Biochemist: What is the starting design, and how does it sit on the target?

Structural biologist: It is a nanobody against an HPr domain-containing protein from Alphaproteobacteria. The structures and binding outcomes are all computed, and none is measured.

Target: MSDTQPTGSPNAQGADGPLTRELQIVNKKGLHARASAKFVQCVERFQSQVTVTRANETVGGTSIMGLMMLAAAPGTTITVVAKGKDAAQAMDAIAALVSGRFGEEE

Starting nanobody: QVQLVESGGGLAKPGGSLRLSCVATGTIASDNIMGWYRQAPGKDRELVAEITTGGLADYADSVKGRFTISRDDAKNAVYLQMSDLKSEDTAVYYCNILALVPARRGRKLEDYWGQGTRVTVSS

Co-folded model of the target and the binder:
């Protein structure tokens, strides 16, 4: 805390450094099969590498089975890391998909 | 190109069993999700069960413990074993396959639906 300039200073990794966001699952079914497939489709539109972490388990953002095995229920939080030249665009799209309930009515 | 043909619907009494089958014709991308949805008269279509290529399955709360989904990839088939049927299970049941197919960048989802098979549960 007294080190107000983090060791992960963005000047070395800033342009291409990883972006991290915590996103809350808000759809009723959580990260079930169809939601996981939509997540994969979203991620694959971009050139950035994406990983998703929950409960100390990290999976690739392009693995439907991996995403489902995180067992992310409604109200839980997933940590998404995106790294690459379009990481900001990827993260924005992922956040919109998650907050939009993966296009599900509930 | 891809066509889904459901079978196995019909009339059952409460507490009875039915087994739905769905066979896909044509080529399906191997990374897919097969599932069953149902629609009762005057209601929206709802998910009943779905299963990934790797065999990981999910169920609607209303059918958990009573219905079992399975797939046979060699036959491009998905099945729904329905047990302990209740009157609220009365609906048209639709087979669904959601596949990740190649696109210009990455993969895109293609959604295939069957014509439906009617299940009626009444005493």
């Amino acid at each position: 805390m007294s080190d107000t300039q983090p060791t992960g200073s963005p000047n070395a990794q800033g342009a291409d450094g990883p972006l991290t966001r915590e996103l809350q699952i808000v759809n009723k079914k959580g990260l079930h099969a169809r939601a996981s497939a939509k997540f994969v489709q979203c991620v694959e539109r971009f050139q950035s590498q994406v990983t998703v972490t929950r409960a100390n388990e990290t999976v690739g953002g392009t693995s439907i089975m991996g995403l489902m095995m995180l067992a992310a229920a409604p109200g839980t939080t997933i940590t998404v890391v995106a790294k690459g030249k379009d990481a900001a665009q990827a993260m924005d799209a992922i956040a919109a998909l998650v907050s939009g309930r993966f296009g599900e009515e509930e | 190109q891809v066509q889904l043909v459901e079978s196995g619907g019909g009339l059952a009494k409460p507490g009875g069993s039915l087994r739905l089958s769905c066979v896909a014709t044509g080529t399906i991308a191997s990374d897919n999700i097969m599932g069953w949805y149902r629609q009762a008269p005057g209601k929206d279509r709802e998910l009943v069960a779905e299963i990934t290529t790797g065999g990981l399955a999910d169920y609607a709360d209303s059918v958990k413990g009573r219905f079992t989904i399975s797939r046979d990839d060699a036959k491009n088939a998905v099945y729904l074993q329905m047990s302990d049927l209740k009157s609220e299970d009365t609906a048209v049941y639709y087979c669904n396959i959601l596949a990740l197919v190649p696109a210009r960048r990455g993969r895109k989802l293609e959604d295939y639906w069957g014509q439906g098979t009617r299940v009626t549960v009444s005493s």

Numbering is sequential along each chain, with no antibody scheme. CDR3 lies along a helical stretch of the target, from R34 to R45. The nanobody's Y37, N96, L98 and D111 gather around target R34, while CDR2 meets target H32, A33 and M68. Each trial alters the template, meaning the best design so far.

Biochemist: What does L109→I do in CDR3?

Structural biologist: Predicted affinity is higher, so this becomes the template. Like leucine, isoleucine rests against target A37, K38 and Q41 and makes a backbone hydrogen bond to Q41. The unchanged contacts don't explain the gain, though earlier branching may suit the helix surface.

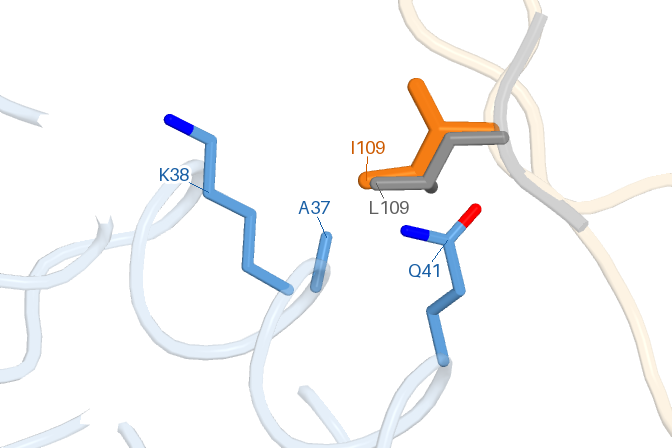
L109→I beside target A37, K38 and Q41, with the old side chain gray, the new one orange and target residues blue. Only one of the repeated predictions is pictured each time, with dashes for its possible hydrogen bonds; some don't hold up in repeat predictions, and the text doesn't count them.

Biochemist: And L100→F, in the same loop?

Structural biologist: The modelled interaction gets much weaker. Leucine touches target V40 and I64, whereas phenylalanine trades V40 for A37. The nanobody's I33 also loses target I64, and I109 loses its bond to Q41. Despite a new hydrogen bond from R107 to the target's T62 backbone, the ring seems to fit poorly.

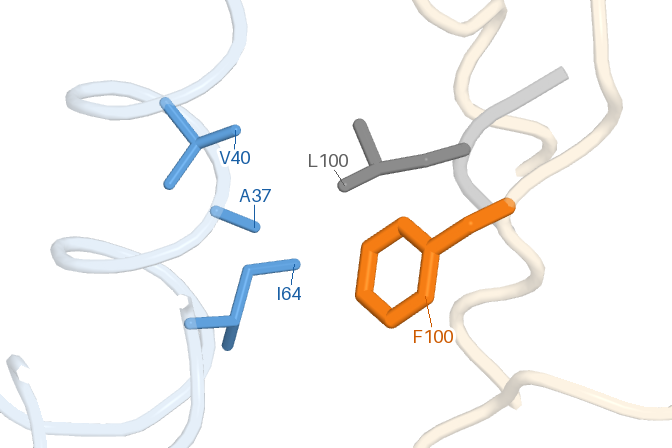
L100→F with target A37, V40 and I64.

Biochemist: What about G106→Y, also in CDR3?

Structural biologist: It is expected to reduce affinity sharply. Glycine only grazes target E44. Tyrosine lies against E44 and R45, but the I109 bond to Q41 disappears, suggesting that the loop shifts to accommodate it.

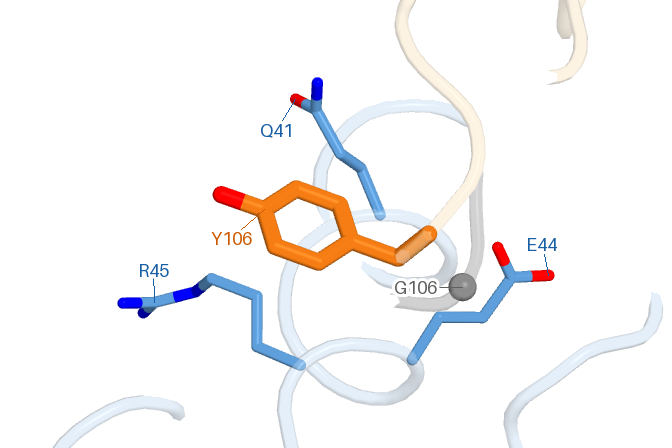
G106→Y near target Q41, E44 and R45.

Biochemist: How does N96→F fare, at the base of CDR3?

Structural biologist: Predicted affinity is essentially unchanged, and the template keeps asparagine. Its hydrogen bond to target R34 is lost and phenylalanine finds no lasting contact, so that bond appears dispensable.

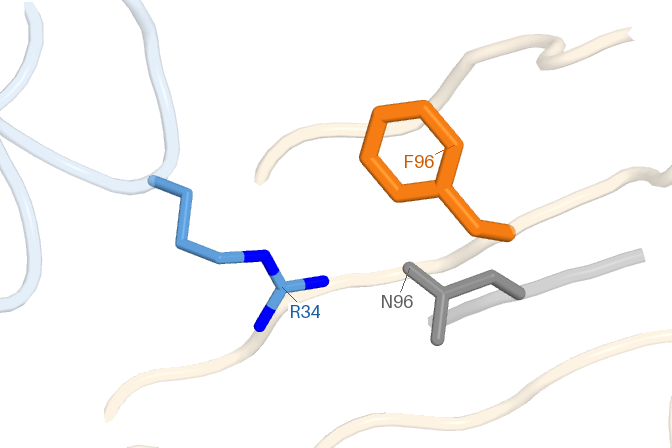
N96→F beside target R34.

Biochemist: What happens with I109→S?

Structural biologist: Predicted affinity is far lower. Serine keeps the backbone bond to target Q41 and adds further hydrogen bonding to it, but gives up isoleucine's snug contact with A37, K38 and Q41. The nanobody's L100 also leaves target V40. Nonpolar bulk probably matters more here than extra polar bonding.

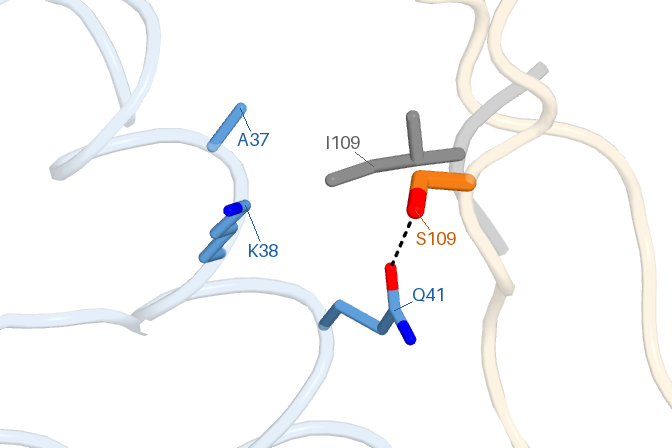
I109→S with target A37, K38 and Q41.

Biochemist: And D111→H, near the end of CDR3?

Structural biologist: The modelled interaction weakens. Aspartate forms a salt bridge with target R34, while histidine has no stable contact. N96 loses its bond to R34 too, although R107 gains one to the target's T62 backbone. Losing the negative charge is the likely cost.

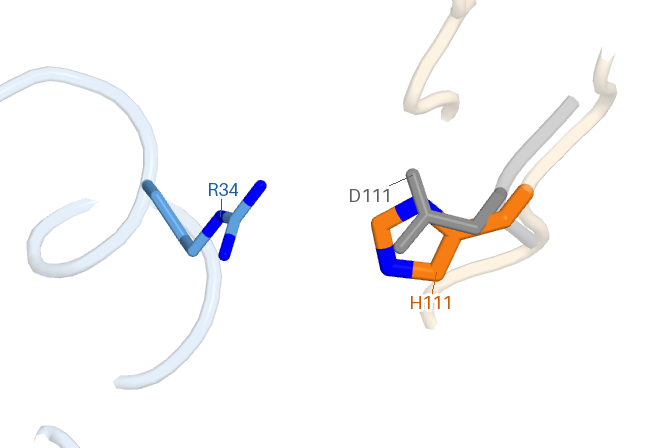
D111→H beside target R34.

Biochemist: What does L100→Y give?

Structural biologist: Much lower predicted affinity. The variant has no reliable placement on the target, so I can't describe new contacts. A large ring may not fit where leucine meets target V40 and I64.

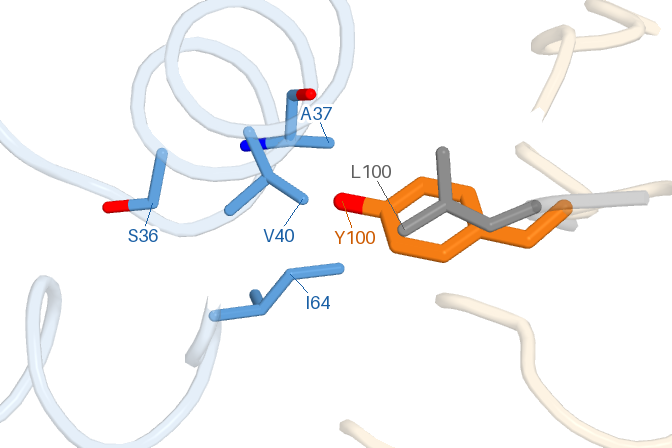
L100→Y with target S36, A37, V40 and I64.

Biochemist: How about L98→I in CDR3?

Structural biologist: The modelled interaction stays about as strong, and leucine remains. Both isomers lean on target R34, which suggests that either nonpolar shape serves.

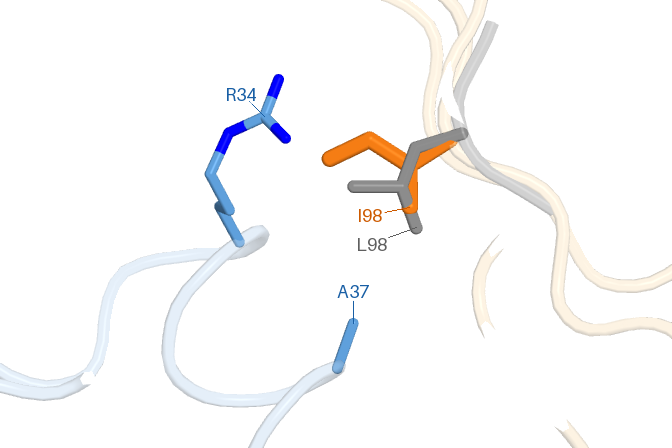
L98→I near target R34 and A37.

Biochemist: What about R107→M, in that loop too?

Structural biologist: That is expected to reduce affinity greatly. Arginine lies against target E44, with both a salt bridge and a backbone hydrogen bond to it. Methionine still touches E44 but cannot pair with its charge. Its backbone bonds to Q41 instead, and I109 loses its own bond there. The charge pair may hold the loop in register.

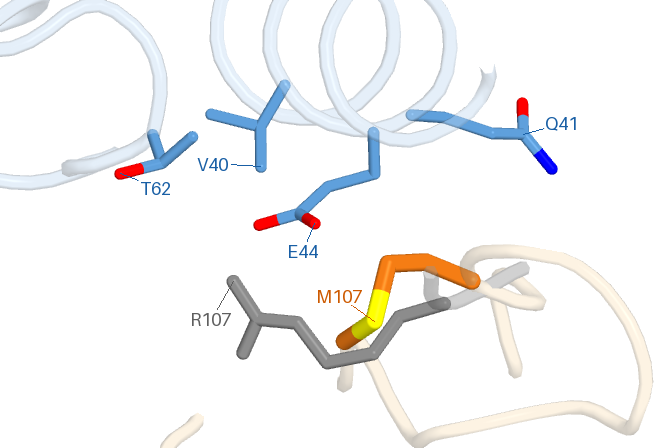
R107→M with target V40, Q41, E44 and T62.

Biochemist: And G106→S?

Structural biologist: Predicted affinity falls steeply. Serine makes fuller contact with target E44, but L100 loses target V40 and I109 loses its bond to Q41. Since so small a side chain is costly, the loop may need a backbone shape that glycine adopts most easily.

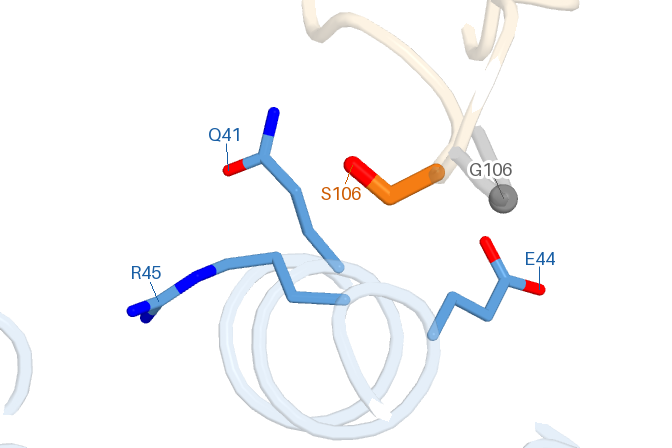
G106→S near target Q41, E44 and R45.

Biochemist: What comes of R107→N?

Structural biologist: A far weaker modelled interaction, with no trustworthy binding arrangement. Asparagine is short and neutral, so it cannot reproduce the salt bridge to target E44. As with methionine, the missing charge is a plausible cause.

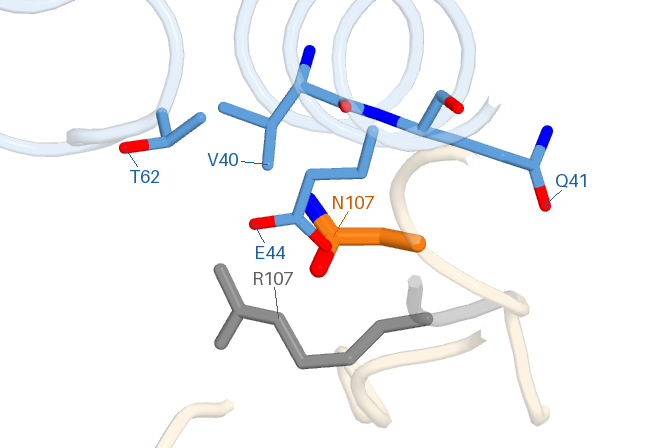
R107→N laid onto the earlier design's pose, with target V40, Q41, E44 and T62.

Biochemist: How does L100→P do?

Structural biologist: Predicted affinity is much lower, and the complex is too uncertain to read contacts from. Proline restricts the backbone and probably lacks leucine's reach toward target V40 and I64.

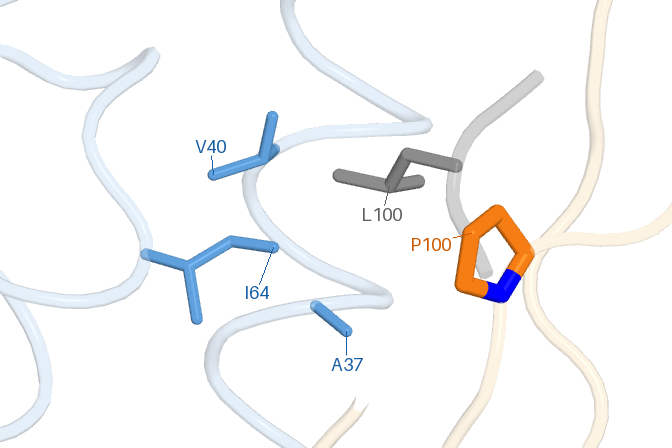
L100→P with target A37, V40 and I64.

Biochemist: And G106→R?

Structural biologist: The modelled interaction gets far weaker. The new arginine touches target E44 without forming a salt bridge, while R107 loses its close fit against E44. The nanobody's I33 and L100 also lose target I64 and V40, respectively. Even a complementary charge seems to disturb the loop.

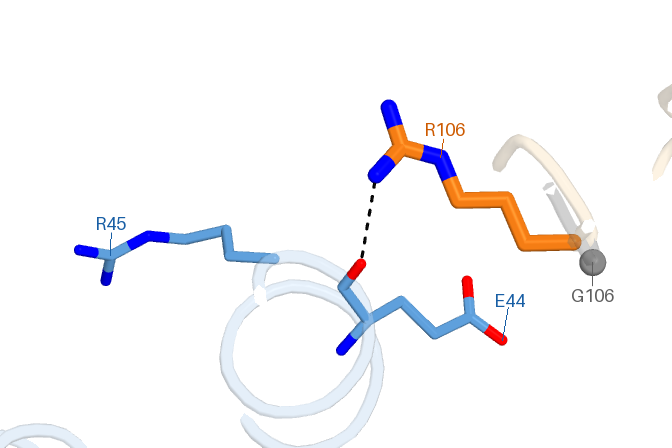
G106→R near target E44 and R45, with the old binder laid onto the new pose.

Biochemist: What about G106→F?

Structural biologist: It is expected to reduce affinity by a wide margin. The ring settles against target E44, but I109 again loses its bond to Q41. This resembles tyrosine, so that residue's hydroxyl is unlikely to be the problem.

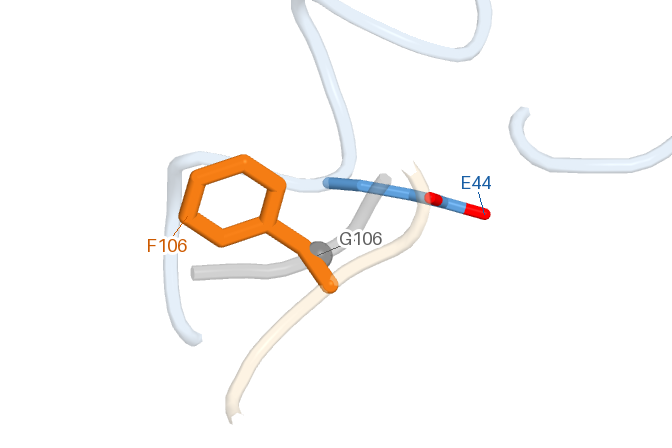
G106→F beside target E44.

Biochemist: What does D111→E do?

Structural biologist: This mutation is expected to enhance affinity, and it joins I109 in the template. The salt bridge to target R34 persists. Glutamate's extra methylene may let the charges meet more comfortably, though the contacts alone don't show why it helps.

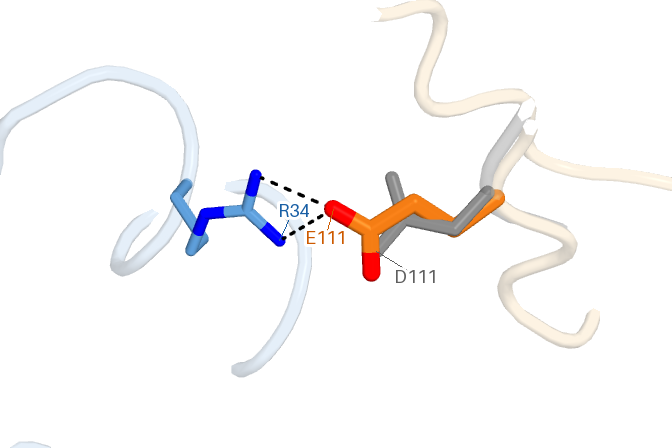
D111→E beside target R34.

Biochemist: How does L100→F fare on this template?

Structural biologist: Predicted affinity is again far lower, this time without a dependable placement. With E111 present, the ring still seems a poor substitute for leucine against target V40 and I64.

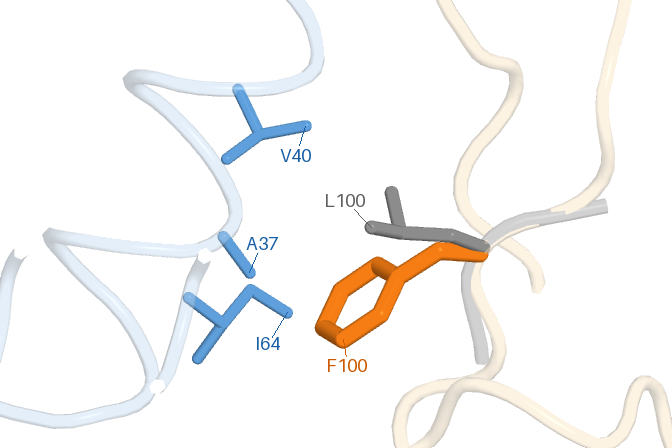
L100→F laid onto the earlier design's pose, with target A37, V40 and I64.

Biochemist: And T52→V, in CDR2?

Structural biologist: The modelled interaction gets stronger, and valine enters the template. Threonine touches target M68, while valine reaches both M65 and M68. Swapping a hydroxyl for a methyl keeps the branched shape and probably suits these greasy methionines better.

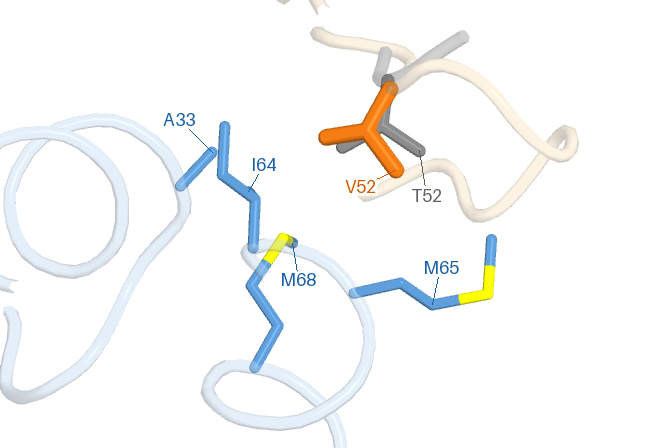
T52→V with target A33, I64, M65 and M68.

Biochemist: What does G106→S do with E111 and V52 in place?

Structural biologist: Predicted affinity is lower, though the drop is less severe than before, and glycine stays. Serine again presses on target E44, and now the nanobody's R105 loses contact with target R45. Once more, a side chain here seems to unsettle nearby residues.

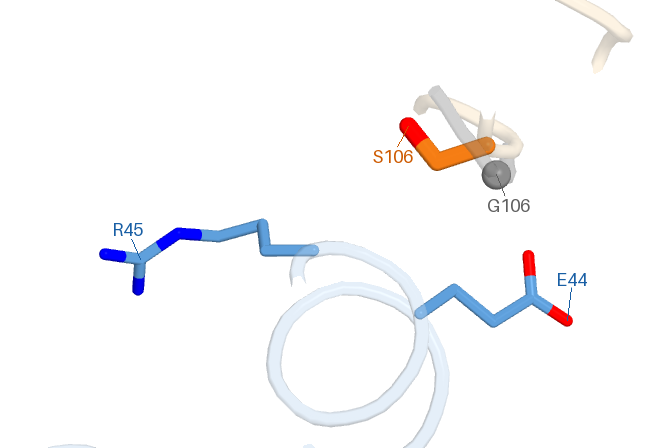
G106→S near target E44 and R45.

Biochemist: Which design is best overall?

Structural biologist: The one carrying T52→V/L109→I/D111→E. Its predicted affinity is far higher than the starting design's, and its interface is modelled with confidence.

Final nanobody: QVQLVESGGGLAKPGGSLRLSCVATGTIASDNIMGWYRQAPGKDRELVAEIVTGGLADYADSVKGRFTISRDDAKNAVYLQMSDLKSEDTAVYYCNILALVPARRGRKIEEYWGQGTRVTVSS

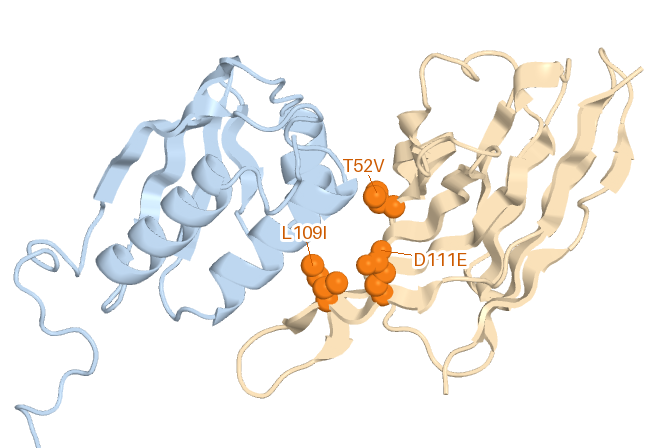
The final complex, with the target pale blue, the binder pale orange and side chains that differ from the start as orange spheres.

Biochemist: So what does this target want from a binder?

Structural biologist: The predictions favor nonpolar, branched side chains of moderate size against its helices: isoleucine at 109 over target A37, K38 and Q41, leucine at 100 against V40 and I64, and valine at 52 beside M65 and M68. They also favor opposite charges for target R34 and E44, supplied by the nanobody's E111 and R107. Position 106 does best as glycine, while 96 tolerates phenylalanine and 98 tolerates isoleucine.

They argue against aromatic rings or proline at 100, serine at 109, removing either charge, and adding a side chain at 106, where each gain in local contact costs contacts elsewhere.